# Side-chain substitutions in a minibinder against an M28 family peptidase

The target is an M28 family peptidase, or possibly one domain of it. The site lies toward the C-terminal end of the chain, where a strand runs into a loop, with helices nearby.

Target sequence: MNNSARFATVINCMDGRTQLPIINYMRTKFNVDYVDNITEPGPVKVIAEQSNDFQLRSIQQRVMISQDKHGSKHLALVAHYDCTGNHVEKNKQIEQLRKSLETIRLWGFKGMIVGLWVNENWQVEEITFNR

Starting minibinder, 79 residues: NPGDDLYYIFKQEGDTHYVIVVLNGVEYEYRMSKNQVKAFRQLFEEYPEELNSLETKEEQAEVLKEIARAAAKVAASDQ

Predicted starting complex, target first:
């Protein structure tokens, strides 16, 4: 039986300070070999506000490619401390994260979807909302 | 305004883990071992019917806090 590489998917900020913390967290948390990286400046703002349909569809398309081509069974959306592309307080980013996850659940990704926060120490915290 | 949201956070600092229940911006922090966090997740996943039957976020928060307290009583093992 052949074993193939396992992938997860992340929608993360372009901010380079978040990249390795998130990739390392997801590899360990989900026991995967690679993480497909989809970046936007302030992605929780972009998705929560839904003000640019082209950008939203591009993000969605890349998520579905990760699922369909790589078999990703885990999708994370990232908010983080000191986000230049989304200069608001943490509680607002958490509200945006919740709203964005609700939107993403409509995109047809068949795996687990999780929210992540990168804190002021650049460590990853998992955010779970009551449904 | 943090609003009416109920959520919880999993955080790790070194070997210490935390579960934080957040209700309306107020944080209730529970220090746990790795095994106790695992117990919290299992208890939460095993009782979705109880959570789903509660009408208010305040009721749901009380159940989550009781799950956190129960998980905190699980023997800590640092294997």
């Amino acid at each position: 039986m052949n074993n193939s590489a396992r992938f997860a998917t992340v929608i993360n900020c372009m901010d380079g300070r978040t990249q390795l913390p998130i990739i390392n967290y997801m590899r360990t948390k989900f026991n995967v070999d690679y993480v497909d990286n989809i970046t936007e400046p302030g992605p929780v703002k972009v998705i929560a506000e839904q003000s640019n349909d082209f950008q939203l569809r591009s993000i969605q398309q890349r998520v579905m490619i990760s699922q369909d081509k790589h078999g990703s069974k885990h999708l994370a959306l990232v908010a983080h401390y000191d986000c230049t592309g989304n200069h608001v307080e943490k509680n607002k980013q958490i509200e945006q994260l919740r709203k964005s996850l609700e939107t993403i659940r409509l995109w047809g990704f068949k795996g687990m979807i999780v929210g992540l926060w990168v804190n002021e120490n650049w460590q990853v915290e998992e955010i779970t909302f009551n449904r | 305004n943090p609003g009416d949201d109920l959520y919880y956070i999993f955080k790790q600092e070194g070997d210490t883990h935390y579960v934080i229940v957040v209700l309306n911006g107020v944080e209730y922090e529970y220090r746990m071992s790795k095994n106790q966090v695992k117990a919290f997740r299992q208890l939460f996943e095993e009782y979705p019917e109880e959570l789903n039957s509660l009408e208010t976020k305040e009721e749901q928060a009380e159940v989550l806090k009781e799950i956190a307290r129960a998980a905190a009583k699980v023997a800590a093992s640092d294997q």

All structures here are predicted, and every binding outcome is inferred from them rather than measured.

The binder's first strand pairs with the target strand running from E125 to T128. Beyond it lies the target's loop, F129 to R131, while its helices supply K29, K90, I94 and R98. Each mutant is made from, and compared with, the working design, meaning the best design so far.

## Q60->N

Q60, in the binder's second helix, hydrogen-bonds to target N130. If Q60->N is introduced, the predicted verdict for binding is essentially no change.

Asparagine keeps the amide but is a methylene shorter, and it makes no lasting contact. Binder N52 now hydrogen-bonds to target N130, which may compensate. The working design keeps Q60.

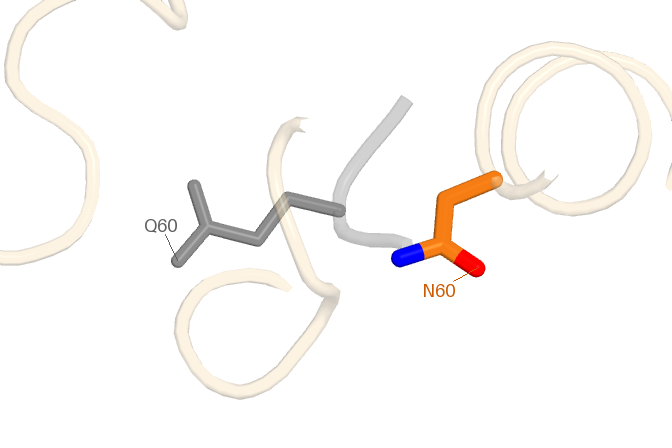
Q60->N, with the old side chain gray and the new one orange; target residues, blue in other close-ups, are too distant to be drawn. These views use one predicted model apiece and draw its polar contacts as dashes; the discussion ignores those that don't recur across predictions.

## Y7->Q

Y7, in the binder's first strand, rests against target I94, I127 and F129. If Y7->Q were made, predicted binding would probably be compromised.

The mutant cannot be placed reliably on the target, so its contacts are unknown. Those target residues form a hydrophobic patch, and a flexible polar amide presumably covers it less well than an aromatic ring. Y7 stays.

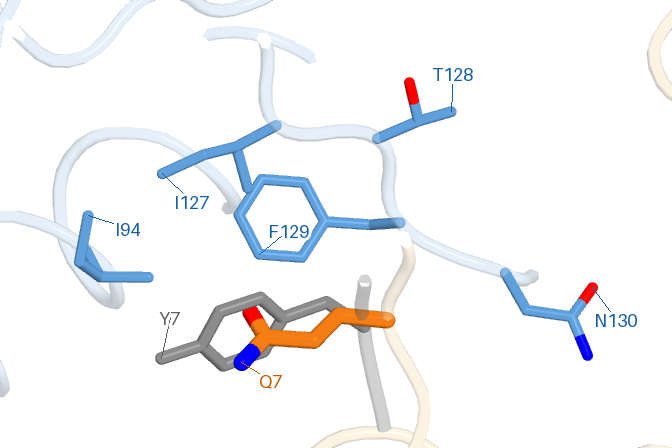
Y7->Q among target I94, I127, T128, F129 and N130.

## K11->R

Further along the same strand, binder K11 lies against target E125. It would seem that K11->R leaves predicted affinity higher.

Arginine preserves the packing and adds a salt bridge to E125. Both side chains are positive, so the likely difference is geometry: the longer, flat-tipped arginine can meet the carboxylate where lysine does not. R11 enters the working design.

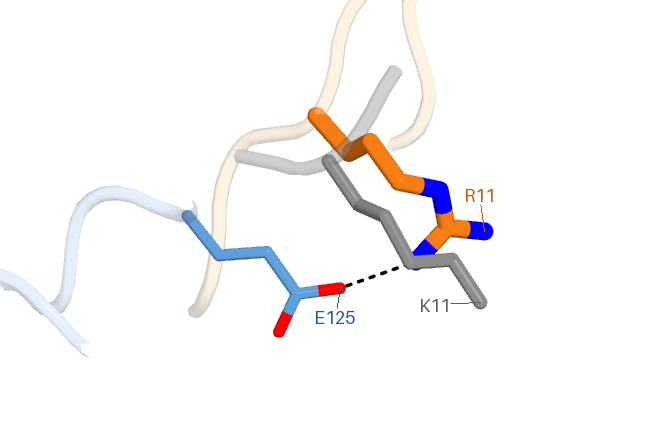
K11->R beside target E125.

## R11->E

Binder R11 now both touches target E125 and pairs with its charge. If R11->E is introduced, the computed verdict is severe impairment of binding.

No dependable bound arrangement emerges. Reversing the charge removes the salt bridge and would put one carboxylate beside another, so repulsion plausibly adds to the loss. R11 is retained.

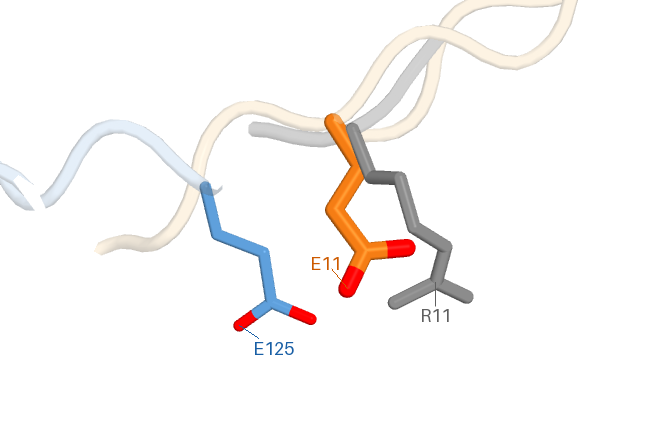
R11->E beside target E125.

## I9->Y

I9, in the binder's first strand, sits against target E125 and I127. With I9->Y, modelled binding would probably be weakened.

The prediction does not settle on a trustworthy complex. Isoleucine is compact and β-branched, which suits a strand, and a long phenolic ring may simply not fit where the strands meet. I9 remains.

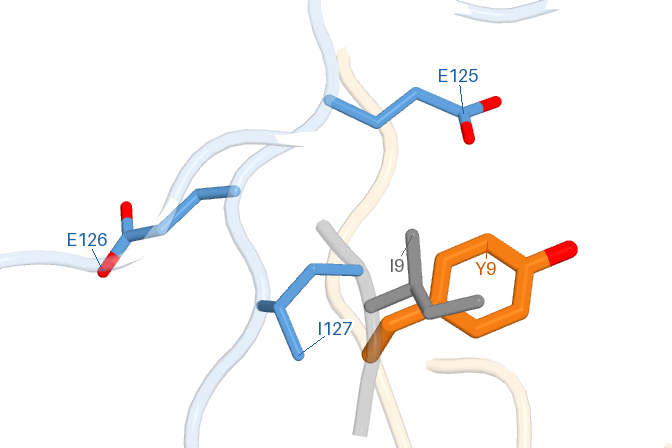
I9->Y, laid onto the working design's pose, with target E125, E126 and I127.

## Y7->W

This substitution enlarges the ring of binder Y7, which covers target I94, I127 and F129. It would seem that Y7->W leaves expected affinity lower.

The mutant's placement is uncertain. Since glutamine also does worse here, the patch appears to select for shape as well as nonpolar surface, and the indole may be too bulky. The working design keeps tyrosine.

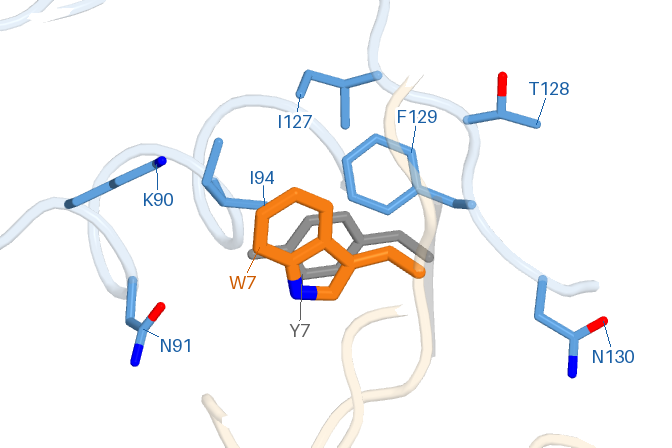
Y7->W with nearby target residues, including K90, I94, I127 and F129.

## L6->M

L6, early in the binder's first strand, only grazes target N130. If L6->M is introduced, the forecast for binding is no real change.

The flexible methionine settles more fully against N130. A nonpolar side chain probably gains little from touching a polar amide, so a closer contact need not be a useful one. L6 is kept.

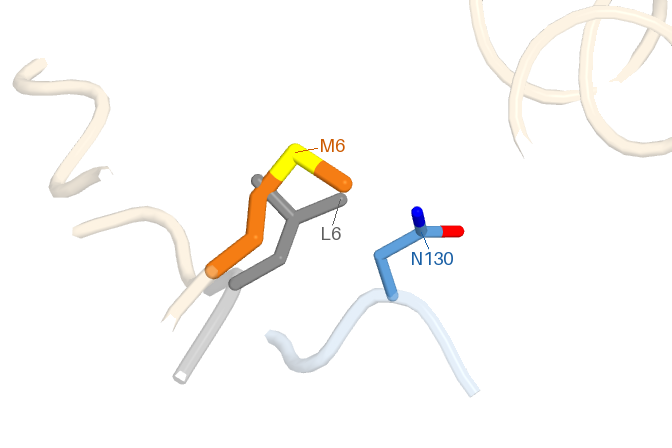
L6->M beside target N130.

## R11->A

Here binder R11, the salt-bridge partner of target E125, is cut back to a methyl group. If R11->A were made, predicted binding would probably be badly compromised.

The model offers no reliable complex. Alanine brings no opposing charge, so repulsion cannot be the whole story at this position. The series suggests that a long, positive side chain is itself valuable, with arginine ahead of lysine. R11 stays.

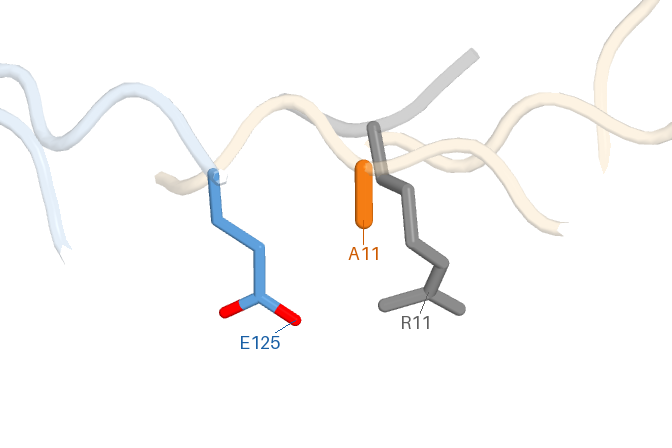
R11->A beside target E125.

## T56->S

T56 sits in a binder loop and has no persistent contact with the target. It would seem that T56->S leaves computed affinity about where it was.

Serine does not engage the target either. It keeps the hydroxyl and drops a methyl group that the interface apparently does not use. The substitution is not carried forward.

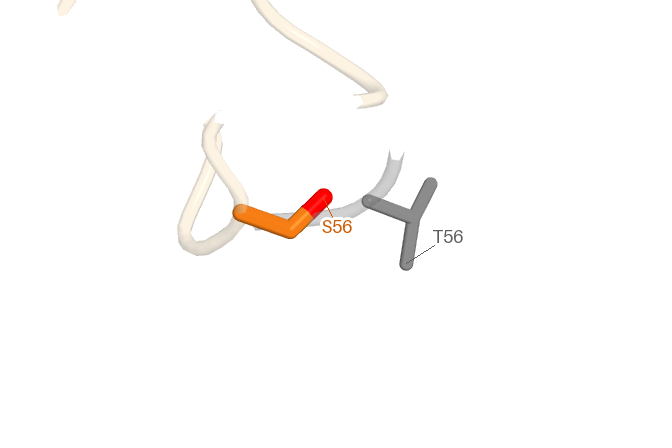
T56->S with the two binders overlaid and no target residue near enough to draw.

## R41->N

R41, in the binder's first helix, forms a salt bridge with target E126 while lying near the like charge of target K29. If R41->N is introduced, the predicted verdict is a large impairment of binding.

The mutant has no well-defined position on the target. A short, neutral asparagine would relieve any repulsion from K29 but give up the pairing with E126, and that pairing seems to matter much more. R41 is retained.

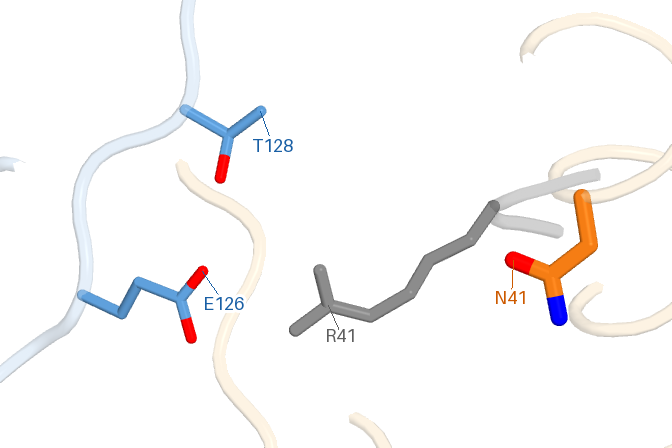
R41->N, laid onto the working design's pose, with target E126 and T128.

## Y8->R

Binder Y8 takes part in the strand pairing: its backbone hydrogen-bonds to the backbone of target T128, and it also packs against that residue. With Y8->R, modelled binding would probably be greatly weakened.

No contacts can be read with confidence. Arginine offers the same backbone groups, so the side chain is the likely cause, its charged tip perhaps being a poor substitute for the ring's nonpolar face. The working design is unchanged.

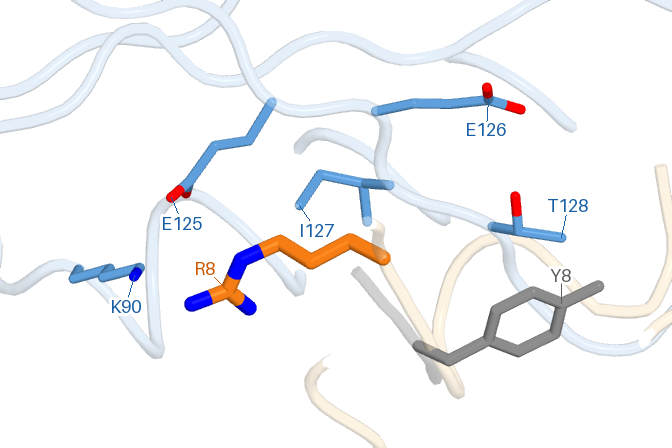
Y8->R, laid onto the working design's pose, with target K90 and E125 through T128.

## N52->Q

In the working design, N52 of the binder's first helix hydrogen-bonds to target N130. It would seem that N52->Q leaves predicted affinity much as it was.

The longer amide loses that bond and finds no stable replacement. As with binder Q60, an individual hydrogen bond to N130 looks dispensable, perhaps because water can serve as a partner instead. N52 stays.

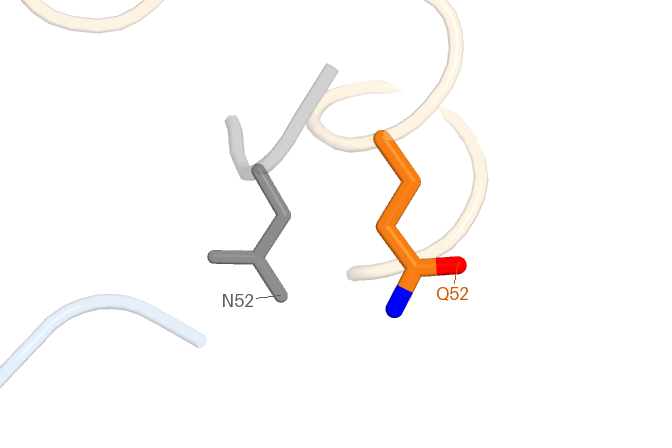
N52->Q with the two binders overlaid and no target residue within drawing distance.

## P48->D

P48, also in the binder's first helix, makes no sustained contact with the target. If P48->D is introduced, the computed verdict for binding is a large improvement.

Aspartate lies against target N130 and hydrogen-bonds to the backbone of target R131. These contacts may explain the gain, but so may the removal of proline, which constrains the backbone and lacks the amide hydrogen used in helical bonding. This mutant cannot separate the two effects. D48 joins the working design.

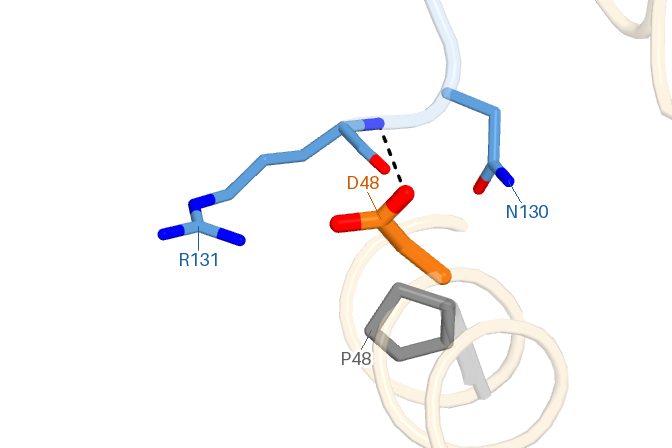
P48->D beside target N130 and R131.

## Y8->L

Binder Y8, which pairs with the backbone of target T128 and leans on that residue, now becomes aliphatic. If Y8->L were made, predicted binding would probably be greatly improved.

Leucine keeps both the backbone bond and the packing, so the contacts alone do not explain the gain. One possibility is that a smaller nonpolar side chain fits threonine more snugly than either tyrosine or arginine. L8 is carried forward alongside R11 and D48.

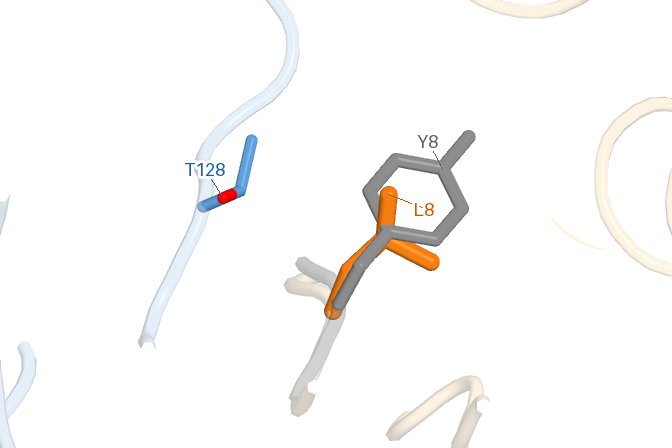
Y8->L beside target T128.

## L8->N

Binder L8, backbone-bonded to target T128 and packed against it, is exchanged for a polar residue of similar size. It would seem that L8->N leaves expected affinity far lower.

The backbone hydrogen bond survives, but the packing disappears. Strand pairing and modest size therefore appear insufficient, and the side chain probably has to offer nonpolar surface too. The working design keeps L8.

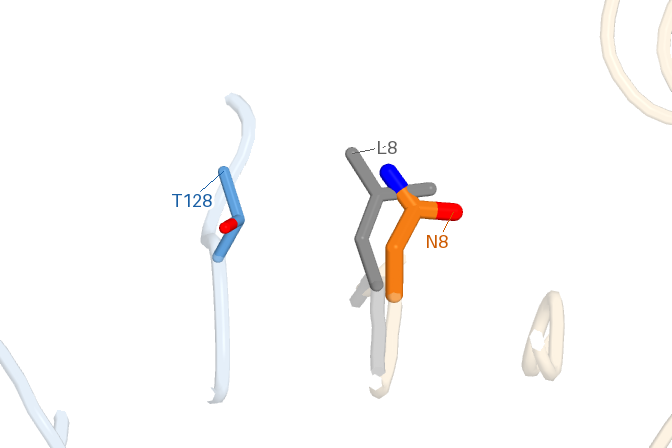
L8->N beside target T128.

## D5->L

D5, in the loop before the binder's first strand, forms a salt bridge with target R98. If D5->L is introduced, the modelled verdict for binding is little or no change.

Leucine merely brushes R98, while binder D48 gains contact with target R131. Either that offsets the loss, or this salt bridge contributes less than those made by binder R11 and R41. D5 is kept.

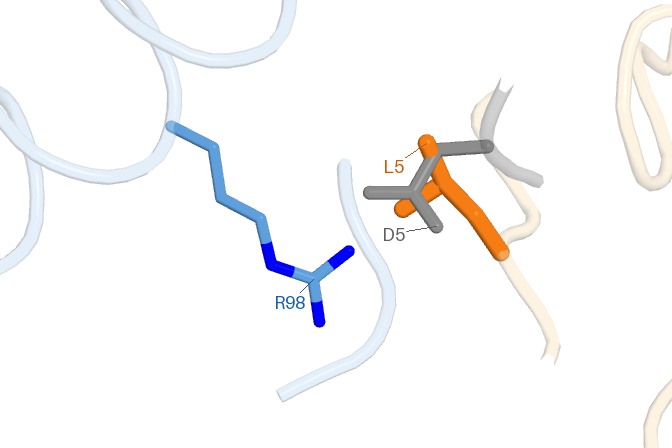
D5->L beside target R98.

## The final design: Y8->L, K11->R and P48->D

The best design overall carries these three substitutions. Its predicted binding ranks far above that of the start, and its interface is modelled with confidence.

Final sequence: NPGDDLYLIFRQEGDTHYVIVVLNGVEYEYRMSKNQVKAFRQLFEEYDEELNSLETKEEQAEVLKEIARAAAKVAASDQ

In this model, binder L8 and F10 pair with the backbone of target T128 and E126, respectively, and binder L6 makes a backbone hydrogen bond with target R98. From the binder's first helix, F44 rests on target T128 and N130, and N52 on target R131. Binder D48 shows no steady contact here, a reason for caution in attributing its benefit to a particular bond.

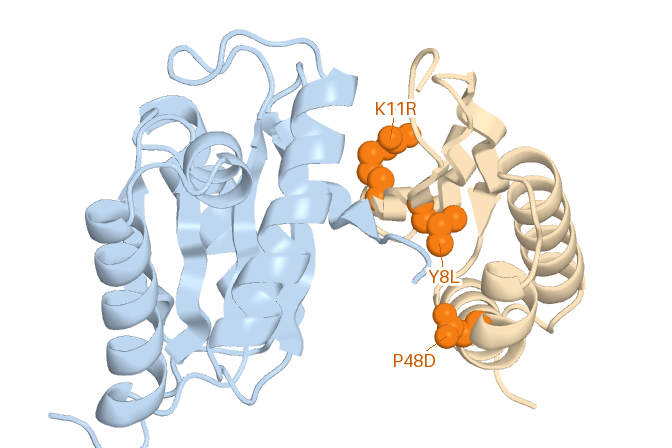
The whole final complex, with the target pale blue, the binder pale orange and the side chains that differ from the start as orange spheres.

## What this target wants from a binder

The predictions favor a binder strand paired with target E125 to T128, with binder positions 7, 8, 9, 11 and 41 carrying the interface. Among the residues tried, they prefer tyrosine at 7 over the hydrophobic patch, a medium-sized nonpolar leucine at 8 against target T128, and a compact isoleucine at 9. Arginines at 11 and 41 answer the charges of target E125 and E126. Aspartate is favored over proline at 48, although the mechanism is uncertain.

The changes to avoid are polar amides at 7 or 8, arginine at 8, bulkier side chains at 7 or 9, and loss of the positive charge at 11 or 41. Binder positions 5, 6, 52, 56 and 60 tolerate the substitutions tried, with little effect on predicted binding.